# Side-chain recognition in a minibinder for a deazaflavin-dependent oxidoreductase

The target is a bacterial deazaflavin-dependent oxidoreductase of the nitroreductase family.

Target sequence: MPFPRLLARLNLHVTNRILGPLAAKLPGMGIVVHTGRRTHRQYRSPVMFFRRDNDFIFALTYGRESQWVQNVLAHGSCEFETQGHTLRLSNPRLFHDPRRTVVKPPHRLVLGLLNVSDFLELARSS

Starting binder sequence: DDFDDDDDADDLYRLYESLADKFDRALGKAERKVKRMSGDKRKTAKQFVRIASQAKQALRDFLRDNGNPSKSDIRAAISQLGYFYYNLLNIIAQ

The predicted pose of the binder on its target:
Amino acid sequence: MPFPRLLARLNLHVTNRILGPLAAKLPGMGIVVHTGRRTHRQYRSPVMFFRRDNDFIFALTYGRESQWVQNVLAHGSCEFETQGHTLRLSNPRLFHDPRRTVVKPPHRLVLGLLNVSDFLELARSS
Amino acid sequence: DDFDDDDDADDLYRLYESLADKFDRALGKAERKVKRMSGDKRKTAKQFVRIASQAKQALRDFLRDNGNPSKSDIRAAISQLGYFYYNLLNIIAQ
């Protein structure tokens, strides 16, 4: 395989597969466990998040149309593995923040470079 | 998207280099932070910093070895480097 095409395969999807084993242990990352709308199978997706009060805010690096986002919206809840713990999250709320005011610098700048303008808020179920 | 179609490859490459400089400084900060961590947290962070360093080197090699990278190639490199950089910032903030 030509070397430039190998790098093209190192897109964000490949990056998530590389970081997947670490995502549940890294600060600001975790794994969303979500159920397919049609397949009814469980899937595991590495995600970036931050806290706001008792809520979890997810930066949608693949946009609001990604399968994990749509599955969570449809199901109304998910399991979330982070920092070695498993949490139940519910009450998903999708919002658009094109100036990324919900995020502080320097992370705000980086989300701009990643072209992130959509976020998903979830509350801890208890 | 946030990228203007009128941006030329030189502008994108300068953006990549600016991000790469920030990335290198963040690697140093993260390495120092890892030394103050303990247990599983330190092991995980150390592994991530190693992977992030390797990823940056691979992205640099790709852009150098591709004598005329397309705008799409440079944008992909910026995005991938940014993704690792975001996580370096999270480690530093610990």

All structures and changes in binding described here are computed predictions, not measurements.

Trial 1. Substituting the binder's asparagine 87 to phenylalanine is predicted to strengthen binding. The asparagine, in helix 3, touches only the target's Met29. The ring keeps that contact and extends to Leu19, Leu26, Gly28 and Met48, while the binder's neighboring Tyr86 gains a hydrogen bond to the backbone of target Phe49. A large nonpolar side chain probably covers this hydrophobic patch better than a small amide. Phe87 is carried forward.

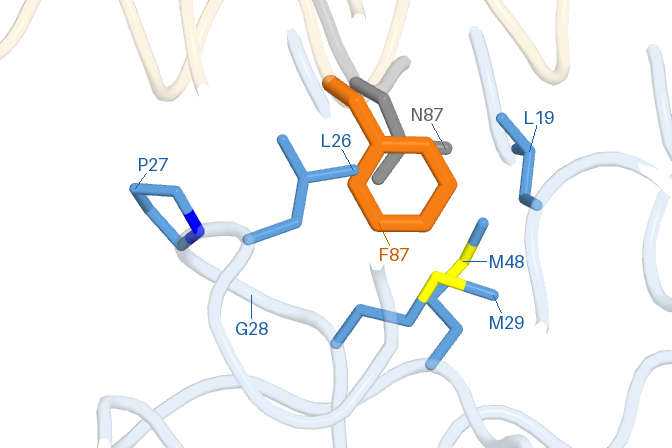
Asparagine 87 to phenylalanine, with the old side chain gray, the new one orange, and target residues including Leu19, Leu26, Met29 and Met48 blue. The close-ups each come from a single predicted structure, whose polar contacts are dashed; the text follows the consensus of the predictions, so the two can differ.

Trial 2. Four binder substitutions, phenylalanine 62 to glutamate, isoleucine 78 to tyrosine, asparagine 90 to tyrosine and glutamine 94 to tryptophan, rank far below the best design so far. Originally, Phe62 meets the target's Ala8, Ile78 meets Leu113, and Asn90 and Gln94 flank Pro27. Asn90 also forms hydrogen bonds to the target's His107 and Pro27 backbone. The variant cannot be placed reliably, so its contacts are unknown and no single substitution can be blamed.

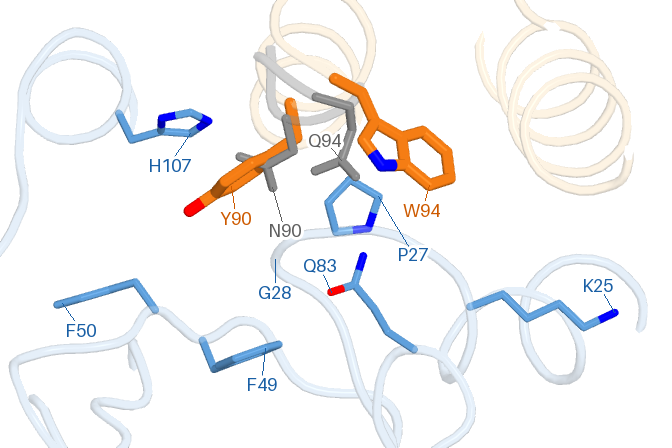
Asparagine 90 to tyrosine and glutamine 94 to tryptophan, near target Pro27, Gly28, Gln83 and His107.

Trial 3. Changing the binder's glutamine 80 to asparagine is predicted to be tolerated, without improving on the best design so far. The shorter amide in helix 3 keeps the hydrogen bond to target Thr15 but loses contact with Asn11, including a bond to its backbone. The extra reach of glutamine therefore seems dispensable, although Gln80 stays.

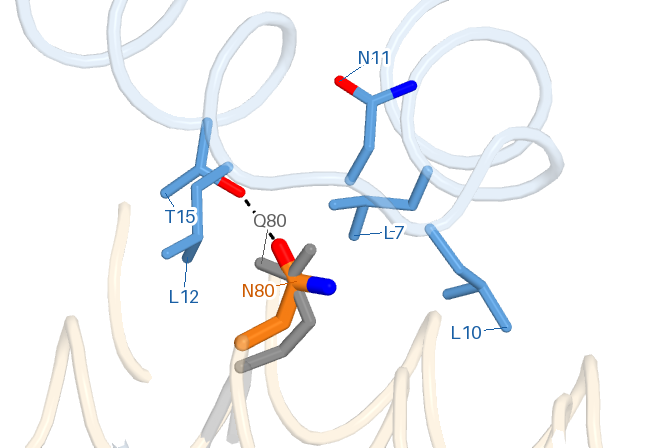
Glutamine 80 to asparagine, beside target Leu10, Asn11 and Thr15.

Trial 4. The binder's phenylalanine 62 to tyrosine, tyrosine 83 to leucine, phenylalanine 84 to tyrosine and tyrosine 85 to leucine are together predicted to weaken binding greatly. Tyr83 lies among the target's Leu12, Thr15, Leu19, Met48 and Leu114 and forms a hydrogen bond to Asn16, whereas leucine only grazes Met48 and Leu114. Position 84 keeps target Leu19 but loses Leu7 and Thr15, position 62 loses Ala8, and position 85 still meets Val110. The binder also shifts, so the damage may be spread over several sites.

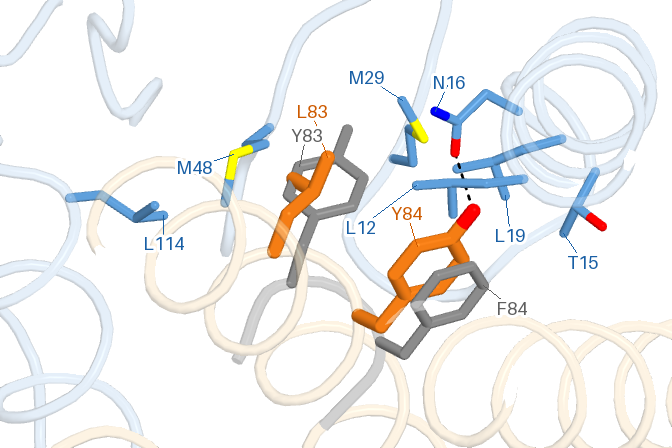
Tyrosine 83 to leucine and phenylalanine 84 to tyrosine, with target Leu12, Thr15, Asn16, Leu19 and Met48.

Trial 5. Combining the binder's glutamine 80 to asparagine, tyrosine 83 to valine, tyrosine 86 to tryptophan and phenylalanine 87 to asparagine leaves predicted binding about unchanged. Asn80 keeps its bond to target Thr15, Val83 reaches only Thr15 and Leu114, and Asn87 retreats to Met29. Trp86 retains the tyrosine's contacts with target Met48, His107, Val110 and Leu111, adds Phe50, and bonds to the backbone of Gly28 instead of Phe49. The larger ring may offset the losses, though this trial does not isolate it. The set is not adopted.

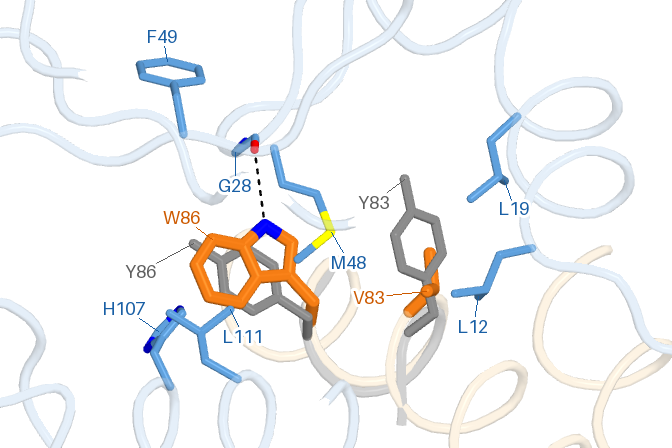
Tyrosine 86 to tryptophan and tyrosine 83 to valine, among target Leu12, Gly28, Met48, His107 and Leu111.

Trial 6. On its own, the binder's tyrosine 83 to valine ranks lower than the best design so far. Valine still touches the target's Thr15 and Leu114 but gives up Leu12, Leu19, Met48 and the hydrogen bond to Asn16. The binder's Tyr86 also loses its bond to the backbone of target Phe49. The site appears to favor a long ring with a polar tip, and the other substitutions in trial 5 probably masked this cost.

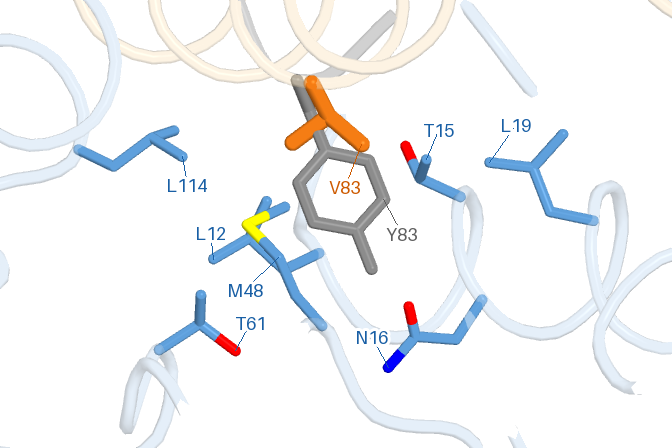
Tyrosine 83 to valine, with target Leu12, Thr15, Asn16, Met48 and Leu114.

Trial 7. Taken together, the binder's leucine 15 to valine, phenylalanine 48 to isoleucine, glutamine 80 to tyrosine and leucine 89 to alanine are predicted to be severely damaging. No dependable arrangement of the complex emerges. Three substitutions shrink nonpolar side chains: position 15 had met the target's Leu113, position 48 its Leu19, Leu22 and Leu26, and position 89 its Pro106 and His107. The fourth puts a bulky ring where an amide had bonded to target Asn11 and Thr15. Lost packing and crowding are both plausible causes.

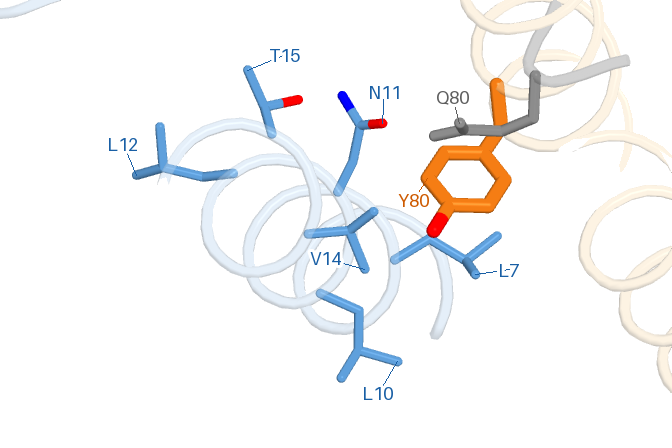
Glutamine 80 to tyrosine, near target Leu10, Asn11 and Thr15.

Trial 8. A single binder substitution, glycine 82 to tryptophan, ranks far lower. The glycine sits in helix 3, just within reach of the target's Val110. With tryptophan, the model cannot settle on how the proteins meet. The likely explanation is that the helix lies too close to the target here to admit so large a ring.

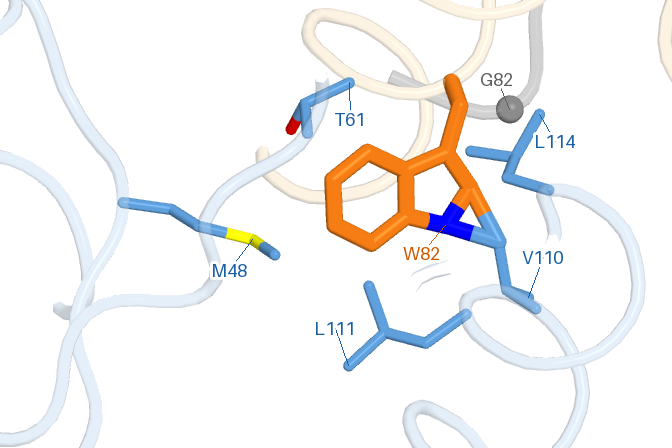
Glycine 82 to tryptophan, facing target Val110, Leu111 and Leu114.

Trial 9. Substituting the binder's isoleucine 51 to threonine is predicted to weaken binding. The isoleucine, in helix 2, rests against the target's Phe3, whereas threonine loses this contact and only brushes Ile18. The bond from binder Tyr86 to the target's Phe49 backbone also disappears. Both side chains are branched, but threonine is smaller and carries a hydroxyl, which probably suits these nonpolar neighbors less well.

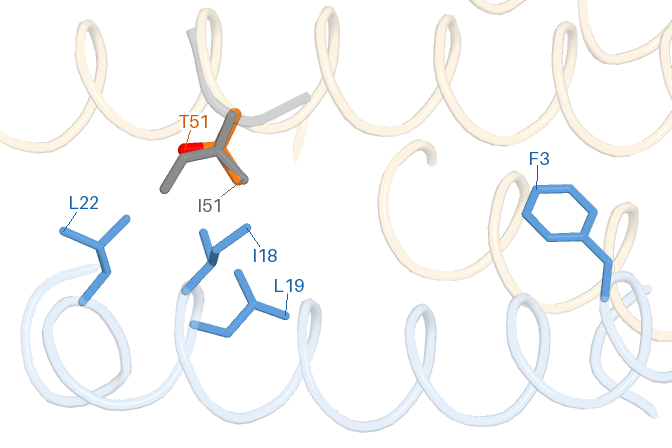
Isoleucine 51 to threonine, with target Phe3, Ile18, Leu19 and Leu22.

Trial 10. The binder's phenylalanine 87 to leucine ranks below the best design so far. Leucine touches only the target's Met29, giving up Leu19, Leu26, Gly28 and Met48. Elsewhere, binder Ile91 gains target Pro27, but binder Phe48 loses target Leu22 and binder Tyr86 loses its backbone partner. Hydrophobicity alone seems insufficient at position 87, where the breadth of the ring apparently matters.

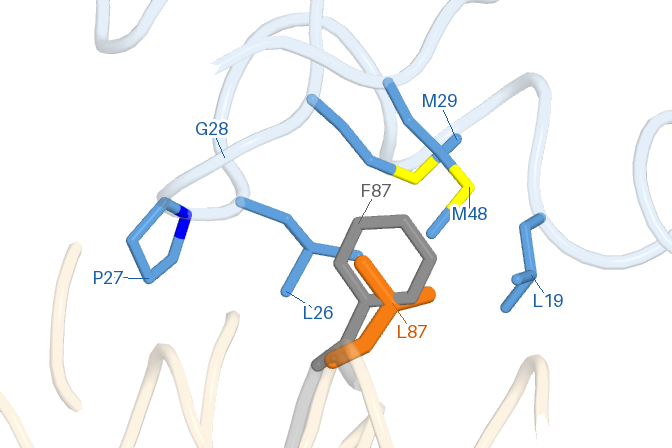
Phenylalanine 87 to leucine, among target Leu19, Leu26, Met29 and Met48.

Trial 11. Changing the binder's alanine 55 to serine, leucine 59 to isoleucine, tyrosine 85 to phenylalanine and glutamine 94 to serine is predicted to weaken binding sharply. The local effects are modest: position 55 loses a marginal contact with target Leu7, position 59 has no lasting contact either way, Phe85 still meets Val110, and Ser94 loosens on Pro27. Farther off, binder Phe48, Gln80 and Phe87 each lose an interaction. These differences do not readily explain so large a drop.

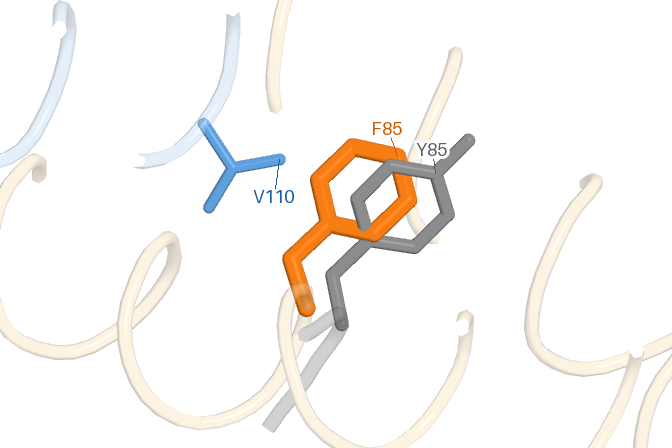
Tyrosine 85 to phenylalanine, beside target Val110.

Trial 12. A binder with threonine 44 to isoleucine, phenylalanine 48 to tyrosine, phenylalanine 62 to leucine and phenylalanine 87 to tyrosine ranks much lower. Ile44 gains the target's Leu22 while Tyr48 loses it, and Leu62 trades Ala8 for Leu6, Arg9 and Leu10. Tyr87 retains only target Met29 and Met48. The binder moves on the target, and its Gln80 loses its hydrogen bonds. The added hydroxyls may fit poorly among the target's leucines, but their effect cannot be separated from the rest.

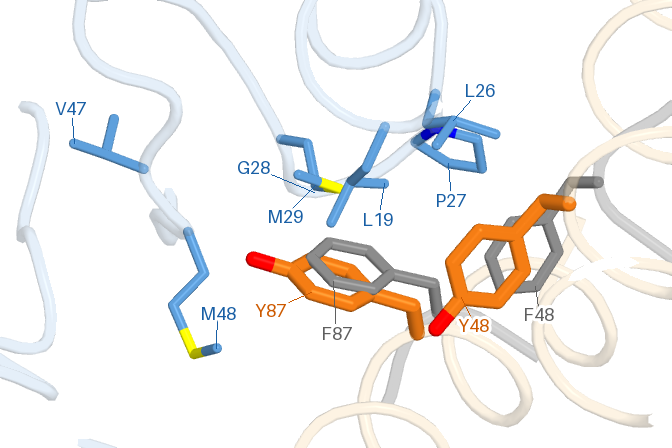
Phenylalanine 87 to tyrosine and phenylalanine 48 to tyrosine, near target Leu19, Leu26, Met29 and Met48.

Trial 13. The binder's aspartate 2 to isoleucine, valine 34 to alanine, aspartate 65 to glutamate and tyrosine 86 to tryptophan are jointly predicted to be advantageous. Ile2, in the opening loop, reaches the target's Gly112 and Leu113, where aspartate had no stable partner. Trp86 again adds target Phe50 and bonds to the Gly28 backbone in place of Phe49. Positions 34 and 65 make no persistent target contact in this comparison. Added nonpolar packing plausibly outweighs a few losses nearby, though no one substitution can take the credit. All four are carried forward.

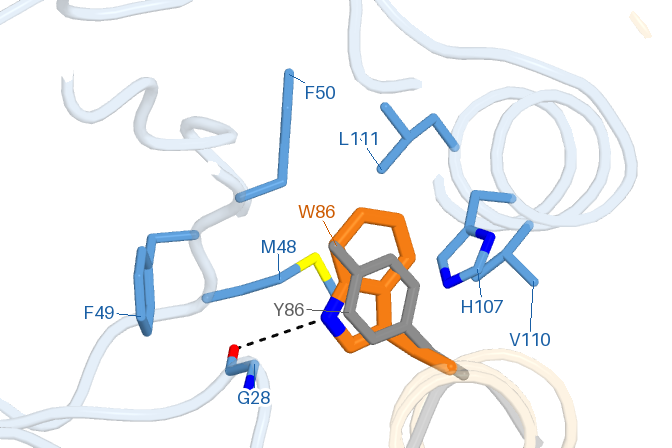
Tyrosine 86 to tryptophan, with target Gly28, Met48, Phe50, His107 and Leu111.

Trial 14. Substituting the binder's tyrosine 85 to arginine is predicted to be highly damaging. The tyrosine lies against the target's Val110, and the arginine variant has no reliable placement. A flexible, charged side chain is probably a poor partner for this nonpolar stretch of target helix, although the variant offers no contacts to confirm it.

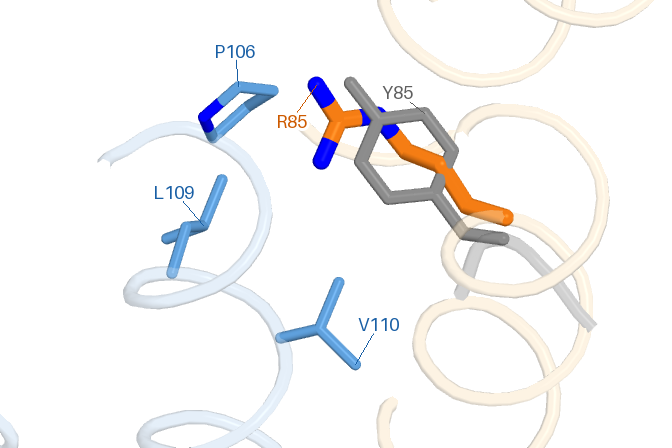
Tyrosine 85 to arginine, with the variant laid onto the earlier design's pose beside target Pro106, Leu109 and Val110.

Trial 15. With the binder's phenylalanine 87 to aspartate, the design ranks lower. Aspartate still touches the target's Leu26 and Met29 and forms a hydrogen bond to the Gly28 backbone, but it loses Leu19. Binder Gln94 also loses its bond to target Gln83. The new bond probably cannot repay the cost of removing the ring and placing a charge in hydrophobic surroundings.

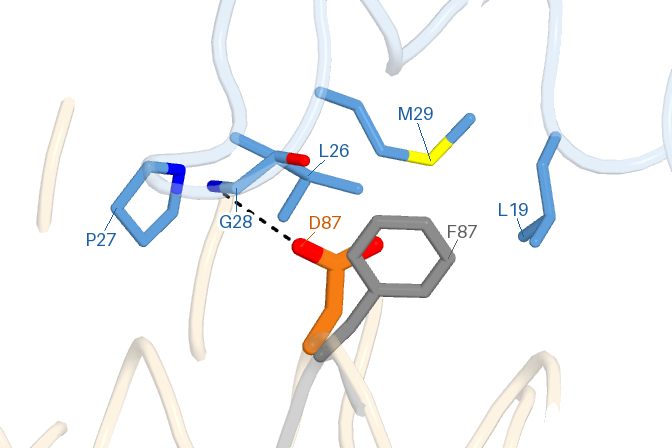
Phenylalanine 87 to aspartate, near target Leu19, Leu26, Gly28 and Met29.

Trial 16. The binder's aspartate 1 to threonine, leucine 15 to isoleucine, isoleucine 78 to tryptophan and asparagine 90 to histidine together rank far lower. Thr1 gains a hydrogen bond through its backbone to target Asn115, while Ile15 loses a faint contact with Leu113. Trp78 still meets target Leu113, and His90 still meets Pro27 and Gly28. So little changes that the contacts leave the outcome unexplained.

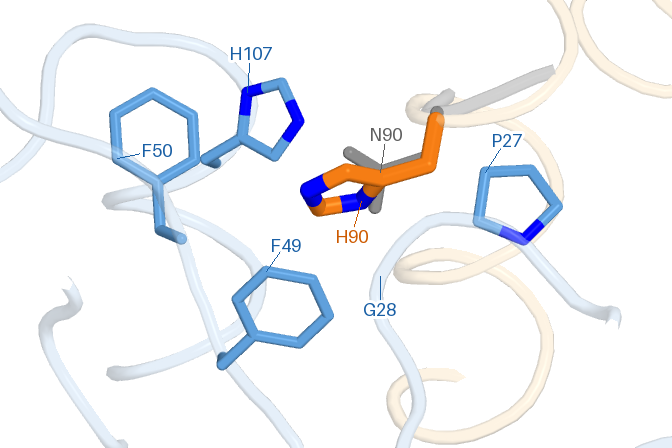
Asparagine 90 to histidine, with target Pro27, Gly28 and His107.

Trial 17. Changing the binder's leucine 15 to phenylalanine is predicted to be neutral. The ring, in helix 1, makes fuller contact with the target's Leu113, and binder Phe3 gains the same partner. However, binder Lys22 loses target Leu109 and binder Gln80 loses target Leu10. Gains and losses may simply balance, and the leucine is retained.

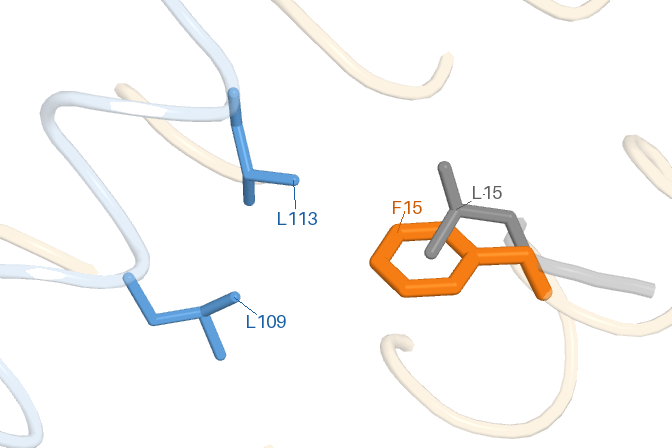
Leucine 15 to phenylalanine, beside target Leu109 and Leu113.

Trial 18. The binder's glycine 82 to alanine is predicted to strengthen binding. Glycine only skims the target's Val110 and Leu113, whereas the added methyl group nestles against Leu113 and Leu114. Read alongside trial 8, this suggests a small hydrophobic gap with room for a methyl but not a tryptophan ring. Alanine also tends to stabilize helices relative to glycine, which may help. Ala82 is carried forward.

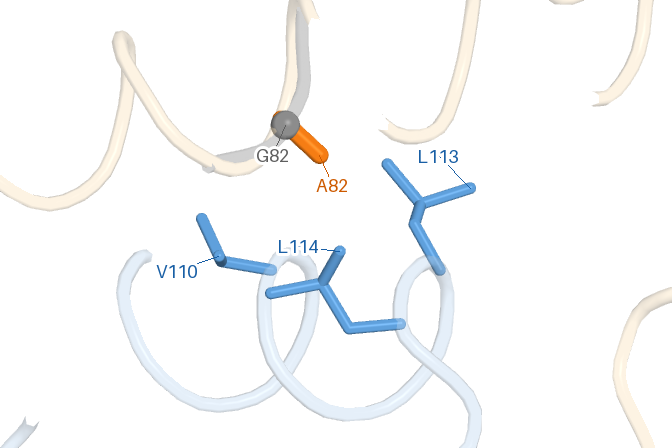
Glycine 82 to alanine, facing target Val110, Leu113 and Leu114.

Trial 19. Substituting the binder's alanine 55 to phenylalanine ranks about level with the best design so far. Alanine has no regular target partner, while the ring reaches from helix 2 to the target's Leu7 and Ile18. Binder Phe62 also gains target Leu7. The contacts do not show why this extra packing brings no predicted benefit, and Ala55 remains.

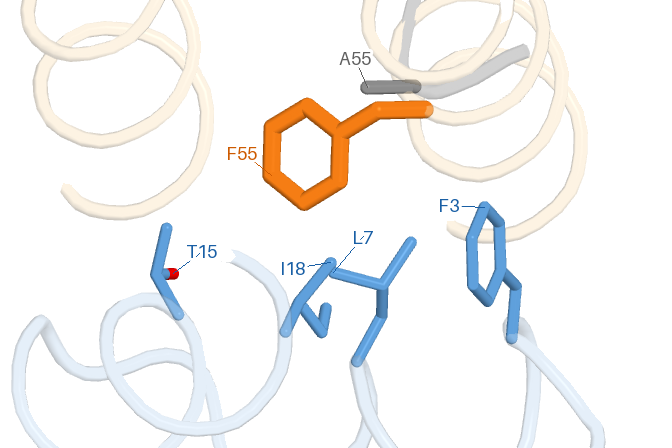
Alanine 55 to phenylalanine, with target Phe3, Leu7, Thr15 and Ile18.

The best design overall is that of trial 18, which ranks far above the start and has a confidently predicted interface. Its substitutions leave Ile2, Ala34, Glu65, Ala82, Trp86 and Phe87 in the binder.

Final binder sequence: DIFDDDDDADDLYRLYESLADKFDRALGKAERKAKRMSGDKRKTAKQFVRIASQAKQALRDFLRENGNPSKSDIRAAISQLAYFYWFLLNIIAQ

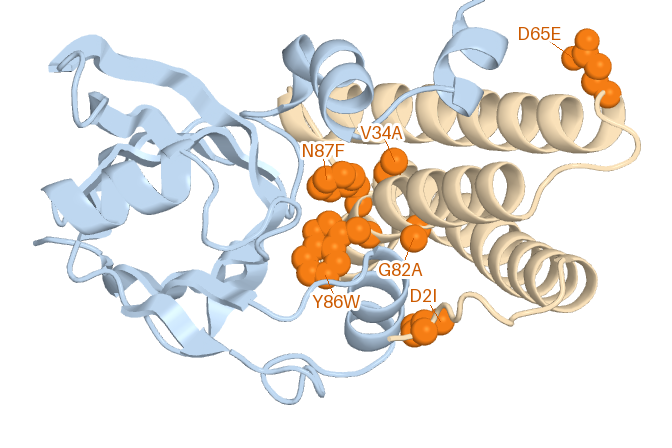
The final complex, with the target pale blue, the binder pale orange, and side chains that differ from the start as orange spheres.

The predictions favor a largely hydrophobic interface centered on the binder's helix 3. Position 87 does best with phenylalanine, spanning the target's Leu19, Leu26, Gly28 and Met29. Position 83 favors tyrosine, which combines packing with a hydrogen bond to target Asn16. Position 86 accommodates tryptophan among target Met48, Phe50, His107, Val110 and Leu111, though its benefit is never tested alone. Position 82 favors a small alanine against target Leu113 and Leu114, position 85 prefers tyrosine to arginine beside Val110, and position 80 accepts either amide near Thr15.

Around this core, the favored design keeps nonpolar side chains on helix 2, with isoleucine at 51 and Phe48 against the target's Leu19, Leu22 and Leu26. Binder Ile2, Leu15 and Ile78 gather around target Leu113. Binder Asp1 and Glu65 form modelled salt bridges with target Arg100 and Arg5, respectively, whose individual value is unknown.

The predictions disfavor bulk at binder position 82, charge at 85 or 87, a smaller polar residue at 51, and shrinking the rings at 83 or 87. Larger rings at 15 and 55 add contacts without predicted gain, so matching each side chain to its site appears to matter more than adding surface.